Side-chain edits in a minibinder against the PX domain of neutrophil cytosol factor 1

The starting design is a 64-residue minibinder that sets its helix and C-terminal loop against the PX domain of human neutrophil cytosol factor 1. All structures here are computed, and every verdict on binding is a prediction drawn from a modelled interface, not a measurement.

Target sequence: TFIRHIALLGFEKRFVPSQHYVYMFLVKWQDLSEKVVYRRFTEIYEFHKTLKEMFPIEAGAINPENRIIPHLPAPKWFDGQRAAENRQGTLTEYCSTLMSLPTKISRCPHLLDFFKVRPDDL

Starting binder sequence: GYDLDRAYLKLDGDNVIFYDKDGRVIFRSKSEVPEEYKEMYKEALEVVKEESPDGDSPVYVNHP

A model of the two together, with the target as the first chain:
């Protein structure tokens, strides 16, 4: 299986276990099913770091001129509504670029697993 | 350094008080904050005013 499209729907504030923001992604799968998943920015950033470790050439770790994995700014110390608003554009472009990458990246198990529905998404 | 893991903030007048995960005070004011953490403090003040302007609800550190 693979993902056809990822759209950022927005963000919402959560309070459990503590106050934080989550981003809502509409994920369209190969079978045309569409599912909504919720991720914290820190989780997205950790996914990004792992993706770069898996593909060091494409992350520009060997030669910056070879980088094709999009940049993602590091998490801020504290989550606020303004930061969440500013991240929407960044995350929209990030996901669009991820889907445009060579299939060894855009369809890799790590990426697919990150966007699968989790119990907490239901 | 300081243990900011799961730390949280509360607004107190013009200052932000930083608490560790056990509720112990780390910083009471900007003057107590080491230079390397001054930008973090500025961010904390902006966010706590945005998220908890009355000082009633804590704002938590975003990372473990």
């Amino acid at each position: 299986t693979f993902i056809r499209h990822i759209a950022l729907l927005g963000f919402e504030k959560r309070f459990v276990p503590s106050q934080h923001y989550v981003y809502m992604f509409l994920v369209k799968w190969q079978d045309l099913s569409e599912k909504v998943v919720y991720r914290r920015f820190t989780e997205i950033y950790e996914f990004h770091k792992t993706l770069k470790e898996m593909f060091p050439i494409e992350a520009g770790a060997i030669n910056p001129e070879n980088r094709i994995i999009p940049h993602l700014p590091a998490p801020k110390w504290f989550d606020g509504q303004r930061a969440a608003e500013n991240r929407q554009g960044t995350l929209t472009e990030y996901c669009s670029t991820l889907m445009s990458l060579p299939t060894k990246i855009s369809r890799c198990p790590h990426l697919l697993d990150f966007f699968k529905v989790r119990p907490d998404d239901l | 350094g300081y243990d900011l893991d799961r730390a949280y903030l509360k607004l107190d007048g013009d200052n932000v008080i930083f608490y560790d995960k056990d509720g112990r005070v780390i910083f009471r004011s900007k003057s107590e904050v080491p230079e390397e953490y001054k930008e973090m403090y500025k961010e904390a003040l902006e966010v706590v005013k945005e998220e908890s302007p009355d000082g009633d609800s804590p704002v938590y550190v975003n990372h473990p």

The binder surrounds Trp77 and Phe78 on a target loop. Its Leu4 and His63 meet the tryptophan; Leu9, Phe18, Ala44, Val47 and Val61 meet the phenylalanine; Met40 and Glu43 touch both. Binder Glu50, Glu51 and Asn62 make polar contacts nearby. Each step edits the best design so far, called the baseline.

1. Val61Ile is predicted to impair binding. Binder Val61 rests against target Phe78, but the variant cannot be placed reliably on the target. Isoleucine adds only a methyl group, and there are no new contacts to explain its effect. The starting design remains the baseline.

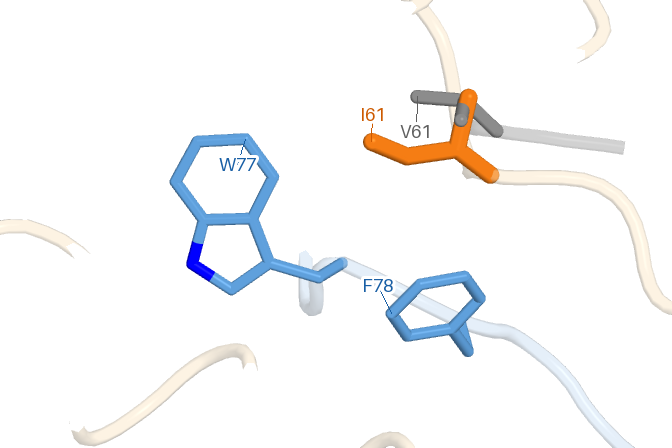
Val61Ile beside target Trp77 and Phe78, with the old side chain in gray, the new one in orange and target residues in blue. Dashes in these pictures mark polar contacts in a single prediction; the description keeps to bonds found in a majority of the models.

2. Leu9Val + Val47Ala is predicted to be advantageous and becomes the baseline. Both binder positions, one in the first strand and one in the helix, still touch target Phe78 with smaller side chains. Binder Val61 gains contact with target Trp77, while binder Glu50 leaves target Gly80. The trimming may let the aromatic pair settle more comfortably, though neither edit can be credited alone.

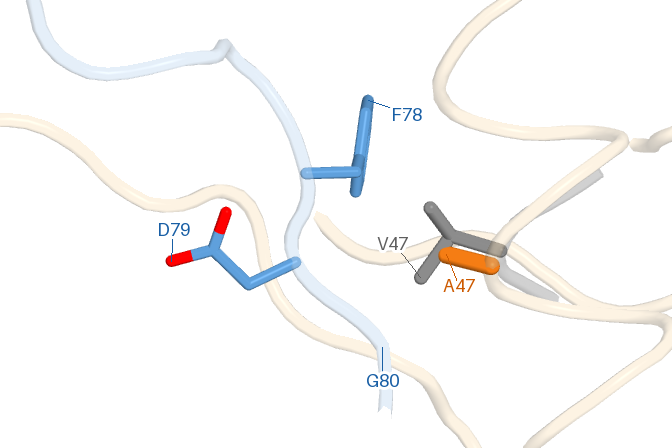
Val47Ala with target Phe78, Asp79 and Gly80.

3. With Asn62Glu + His63Glu, the modelled interface deteriorates sharply. Binder Asn62 hydrogen-bonds to target Asp79 and the Lys76 backbone. Glutamate gives up those bonds for a salt bridge to target Arg40, and brings its negative charge close to Asp79. Binder position 63 stays peripheral. Repulsion plausibly outweighs the new bridge, although both edits may contribute. The pair is dropped.

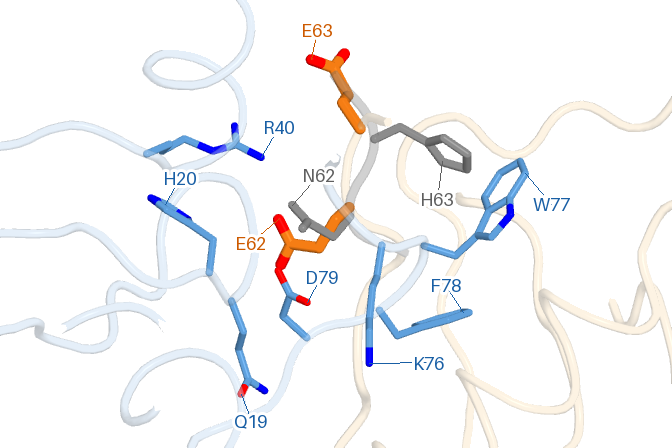
Asn62Glu + His63Glu among target residues including Arg40, Lys76, Trp77 and Asp79.

4. Tyr60Ile + Asn62His is expected to give a much weaker binder and is discarded. In the baseline loop, Tyr60 lies against target Ser18, and Asn62 hydrogen-bonds along target Lys76, Trp77 and Asp79. The variant has no dependable binding geometry, so loss of the tyrosine ring cannot be distinguished from a poor fit of the bulkier histidine.

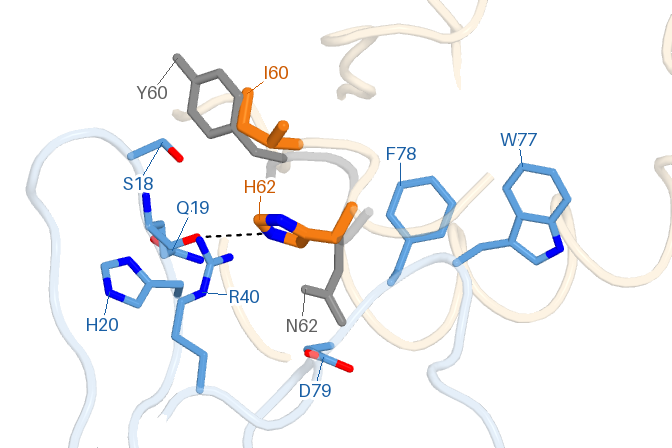
Tyr60Ile + Asn62His near target Ser18, Arg40, Trp77 and Asp79.

5. Glu51Asn + Pro64Ser is predicted to be severely damaging. From the binder helix, Glu51 forms a salt bridge with target Lys13 and hydrogen-bonds to target Tyr21 and the Gln81 backbone. The shorter, neutral asparagine only grazes this patch. At the binder's terminus, Ser64 adds hydrogen bonds to target Arg40 and Thr42, but these apparently cannot make up the loss. The baseline stands.

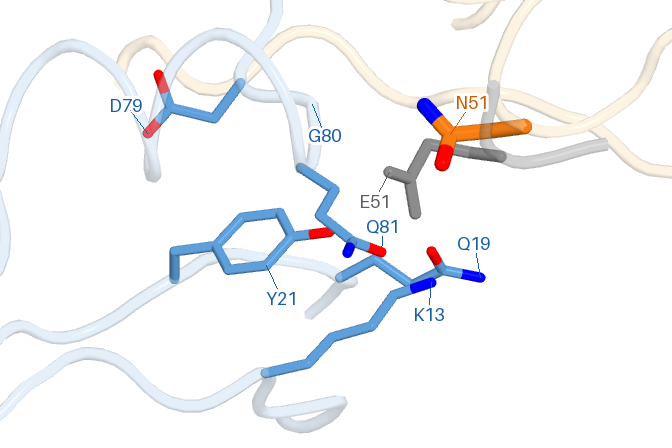
Glu51Asn facing target Lys13, Tyr21, Gly80 and Gln81.

6. Glu50Asn is expected to yield a weaker binder and is not kept. Binder Glu50 hydrogen-bonds to the backbone of target Gln81 and Arg82, whereas asparagine scarcely reaches Arg82. Binder Arg6 now touches target Pro17 and Ser18, but binder Glu51 loses target Lys13 and Tyr21. The long glutamate may therefore help hold its neighbour in position as well as making bonds of its own.

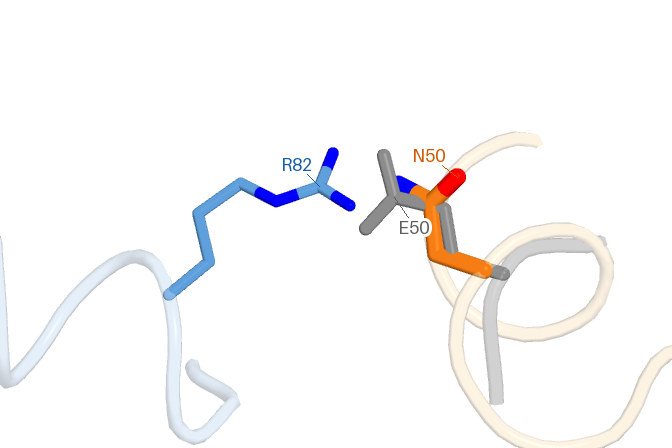
Glu50Asn near target Arg82, with the old binder laid onto the new pose.

7. The modelled interface deteriorates with Val61Leu + Asn62Glu. Binder Leu61 keeps valine's contacts with target Trp77 and Phe78. Binder Glu62 again bridges to target Arg40 while approaching the like charge of Asp79, and binder Leu4 and Glu43 lose their packing against Trp77. The recurring charge conflict suggests that a neutral amide suits this site better. Neither edit is retained.

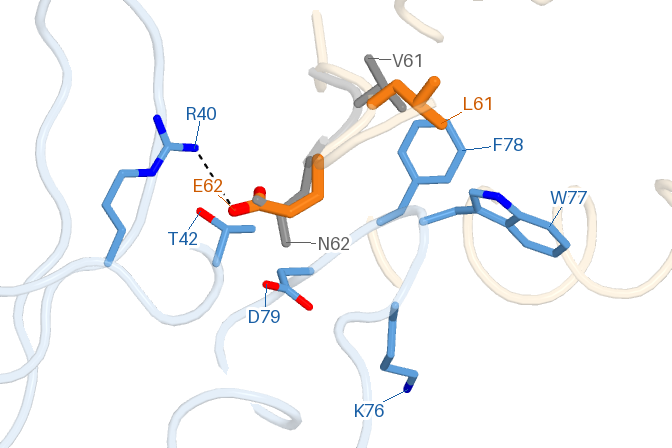
Val61Leu + Asn62Glu with target Arg40, Trp77, Phe78 and Asp79.

8. Ala47Val + Val59Ile is predicted to improve binding slightly. The restored valine in the binder helix spans target Phe78, Asp79 and Gly80, where alanine reaches only Phe78, and binder Glu50 gains packing against target Gly80 and Gln81. Ile59 in the binder loop makes only glancing contact. Fuller packing along the helix is a plausible cause, though the edits are not separated. The new baseline carries Leu9Val + Val59Ile relative to the start.

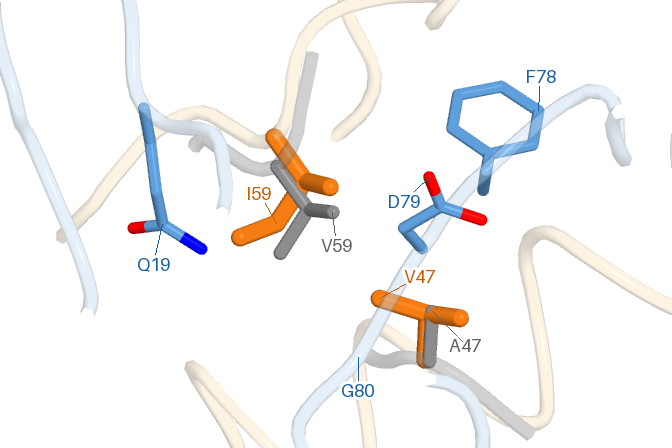
Ala47Val + Val59Ile with target Gln19, Phe78, Asp79 and Gly80.

9. Val61Ser is predicted to be tolerated, with essentially no change. The small polar serine keeps contact with target Phe78 but not Trp77. Meanwhile binder His63 settles against Trp77 and binder Asn62 against target Thr42, so the rest of the loop may compensate. The baseline keeps valine.

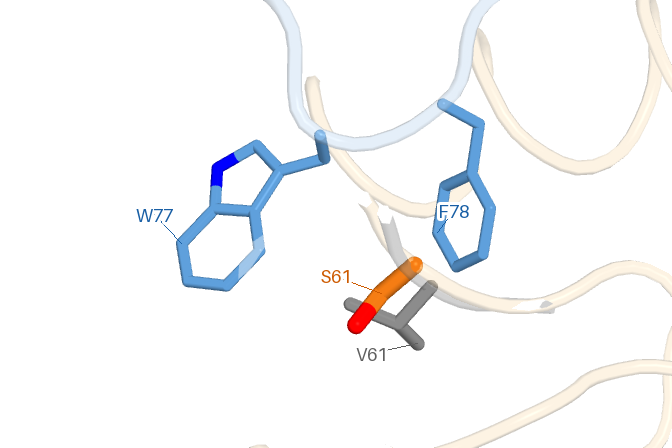
Val61Ser beside target Trp77 and Phe78.

10. His63Phe is predicted to impair binding greatly and is set aside. Binder His63 only brushes target Thr42 and Trp77, yet the phenylalanine variant yields no trustworthy arrangement of the complex. The modest original contacts do not explain so large an effect.

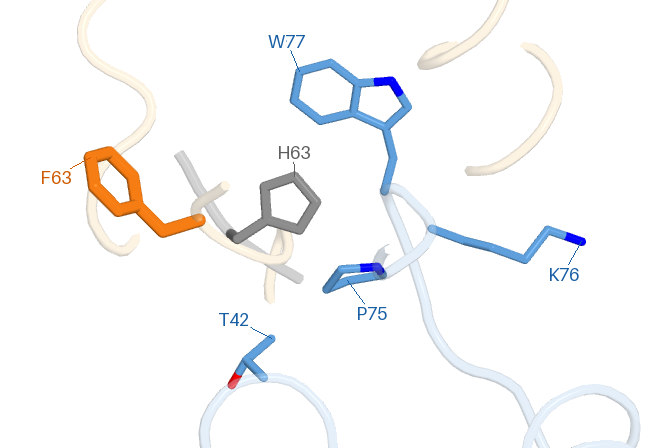
His63Phe with target Thr42, Pro75, Lys76 and Trp77.

11. Met40Val + His63Phe leaves the modelled interface about as good as the baseline. Binder Phe63 now lies along target Pro75, Lys76 and Trp77, and Val40 in the binder helix still touches target Trp77 and Phe78. Binder Phe18, Tyr37 and Glu43 lose packing on the same target loop. Comparison with step 10 suggests that shortening residue 40 lets the new ring be accommodated, but there is no net gain and the pair is not adopted.

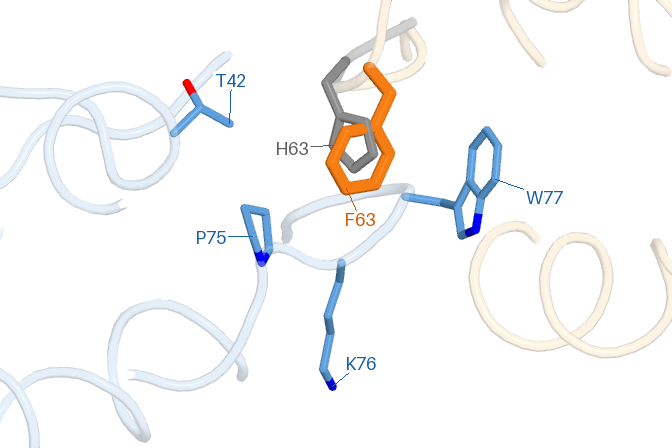
His63Phe, from the paired edit, with target Thr42, Pro75, Lys76 and Trp77.

12. Val61Leu is predicted to be neutral, and the baseline is unchanged. Leucine touches target Trp77 and Phe78 as valine does, although binder Leu4 loses the former and binder Met40 the latter. This tolerance points toward Asn62Glu as the liability in step 7, with the caution that the baselines differ.

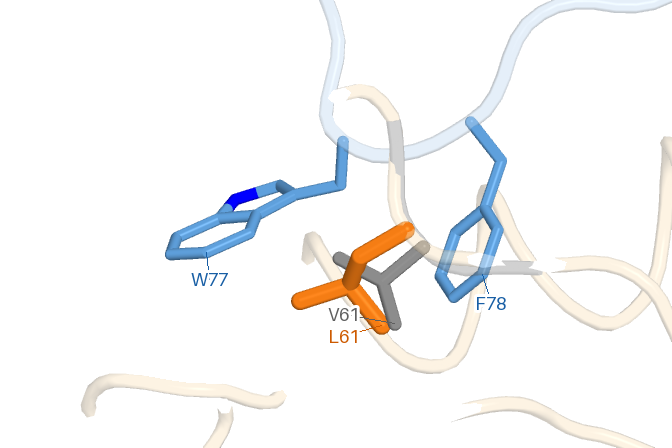
Val61Leu beside target Trp77 and Phe78.

13. Met40Tyr + Glu50Asp is expected to produce a far weaker binder. Binder Tyr40 hydrogen-bonds to target Trp77 but lacks methionine's contact with Phe78. Binder Asp50 and Glu46 form salt bridges with target Arg82, yet the shorter aspartate forfeits glutamate's bonds to the Gln81 and Arg82 backbone. Either edit could be responsible; added charge pairing seems a poor substitute for the lost fit. Both are dropped.

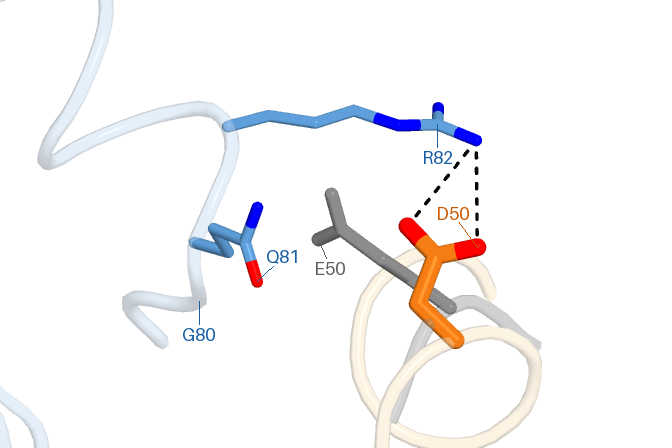
Glu50Asp with target Gly80, Gln81 and Arg82.

14. Under Glu51Asn + His63Leu, the modelled interface deteriorates severely, and the baseline stays. No reliable placement emerges for the variant. It lacks the binder carboxylate that engages target Lys13 and Tyr21, which echoes step 5, but step 10 shows that an edit at binder position 63 can also be disruptive alone.

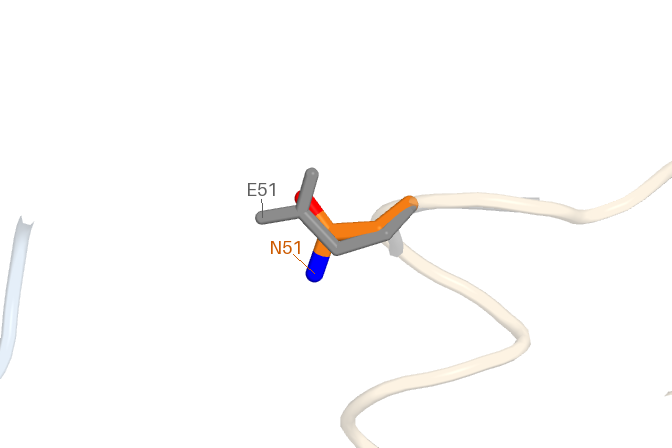
Glu51Asn with the old binder laid onto the new pose and no target residue close enough to be drawn.

15. Ala44Phe is predicted to be highly damaging and is rejected. Binder Ala44 presents just a methyl group from the helix to target Phe78. The variant finds no convincing fit, perhaps because the added ring claims space that the target's own aromatic residues need.

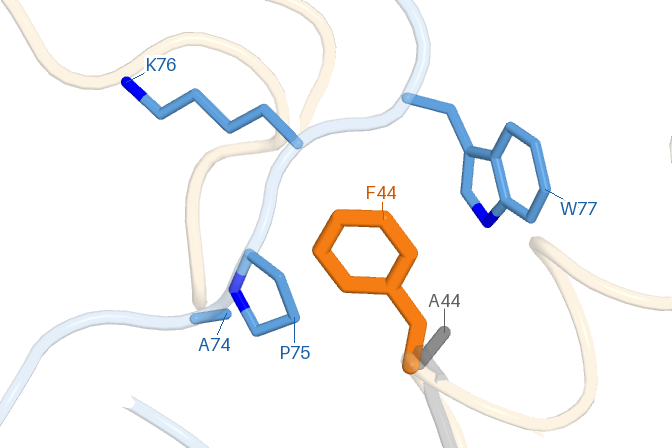
Ala44Phe near target Ala74, Pro75, Lys76 and Trp77, with the old binder laid onto the new pose.

16. Val61Ile is expected to make a slightly stronger binder and joins the baseline. Isoleucine contacts the same target residues as valine, Trp77 and Phe78, and may cover them a little more fully. The same edit is unfavorable in step 1, so its effect appears to depend on Leu9Val, Val59Ile or both. Extra room around Phe78 is one possible reason, though the contacts do not establish it.

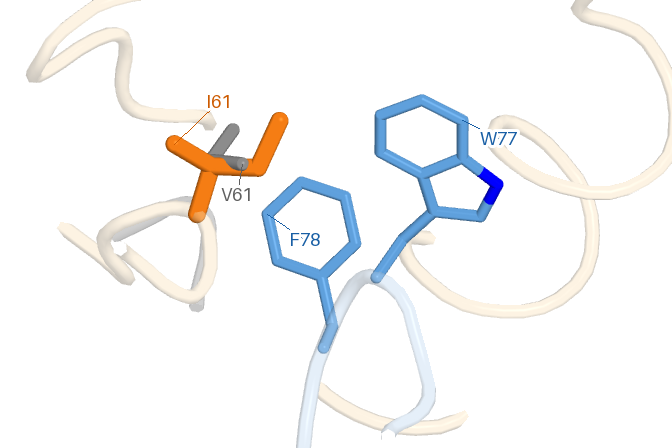
Val61Ile beside target Trp77 and Phe78.

17. Ala44Met is predicted to impair binding severely and is not carried forward. Replacing the binder alanine that abuts target Phe78 again leaves the complex without a credible geometry. Methionine is flexible and unbranched, so its resemblance in outcome to phenylalanine suggests a limit on volume at this position.

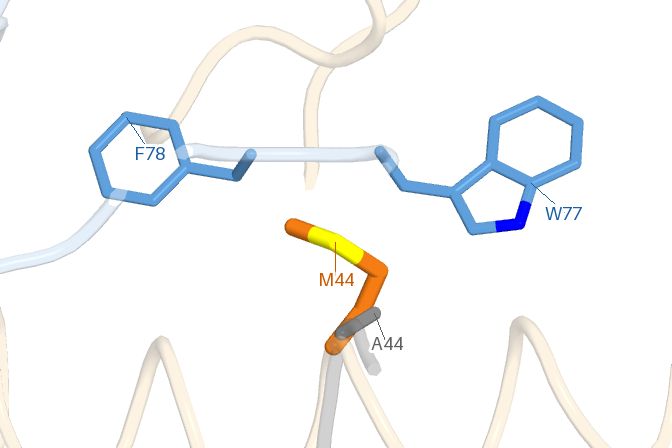
Ala44Met beside target Trp77 and Phe78.

The best design overall is the baseline from step 16, which carries Leu9Val + Val59Ile + Val61Ile. It is predicted to bind far better than the starting design, although confidence in its modelled interface is only moderate.

Final binder sequence: GYDLDRAYVKLDGDNVIFYDKDGRVIFRSKSEVPEEYKEMYKEALEVVKEESPDGDSPIYINHP

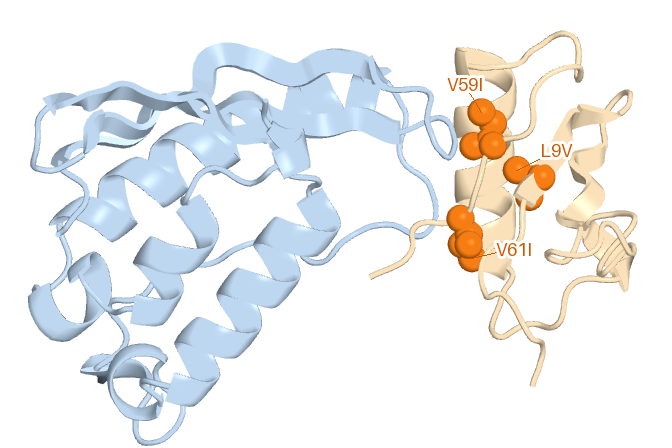
The whole final complex, with the target in pale blue, the binder in pale orange and side chains that differ from the start as orange spheres.

The predictions favor a closely fitted, largely hydrophobic cradle for target Trp77 and Phe78. Binder Leu4 and Tyr37 flank the tryptophan; Val9, Phe18, Ala44 and Val47 line the space for the phenylalanine; Met40 and Ile61 touch both. Position 44 does best kept small. Position 61 accepts several side chains once Val9 and Ile59 are present, with a slight preference for isoleucine.

Around this cradle, the models favor polar side chains of suitable reach: binder Glu43 for the target Trp77 backbone, Glu50 for the target Arg82 backbone, Glu51 for target Lys13 and Tyr21, and neutral Asn62 for target Asp79 and the Lys76 backbone. They argue against bulk at binder position 44, shorter side chains at 50 or 51, a negative charge at 62, and phenylalanine at 63 while Met40 remains. The evidence at 51 and 62 comes from paired edits and is correspondingly less certain.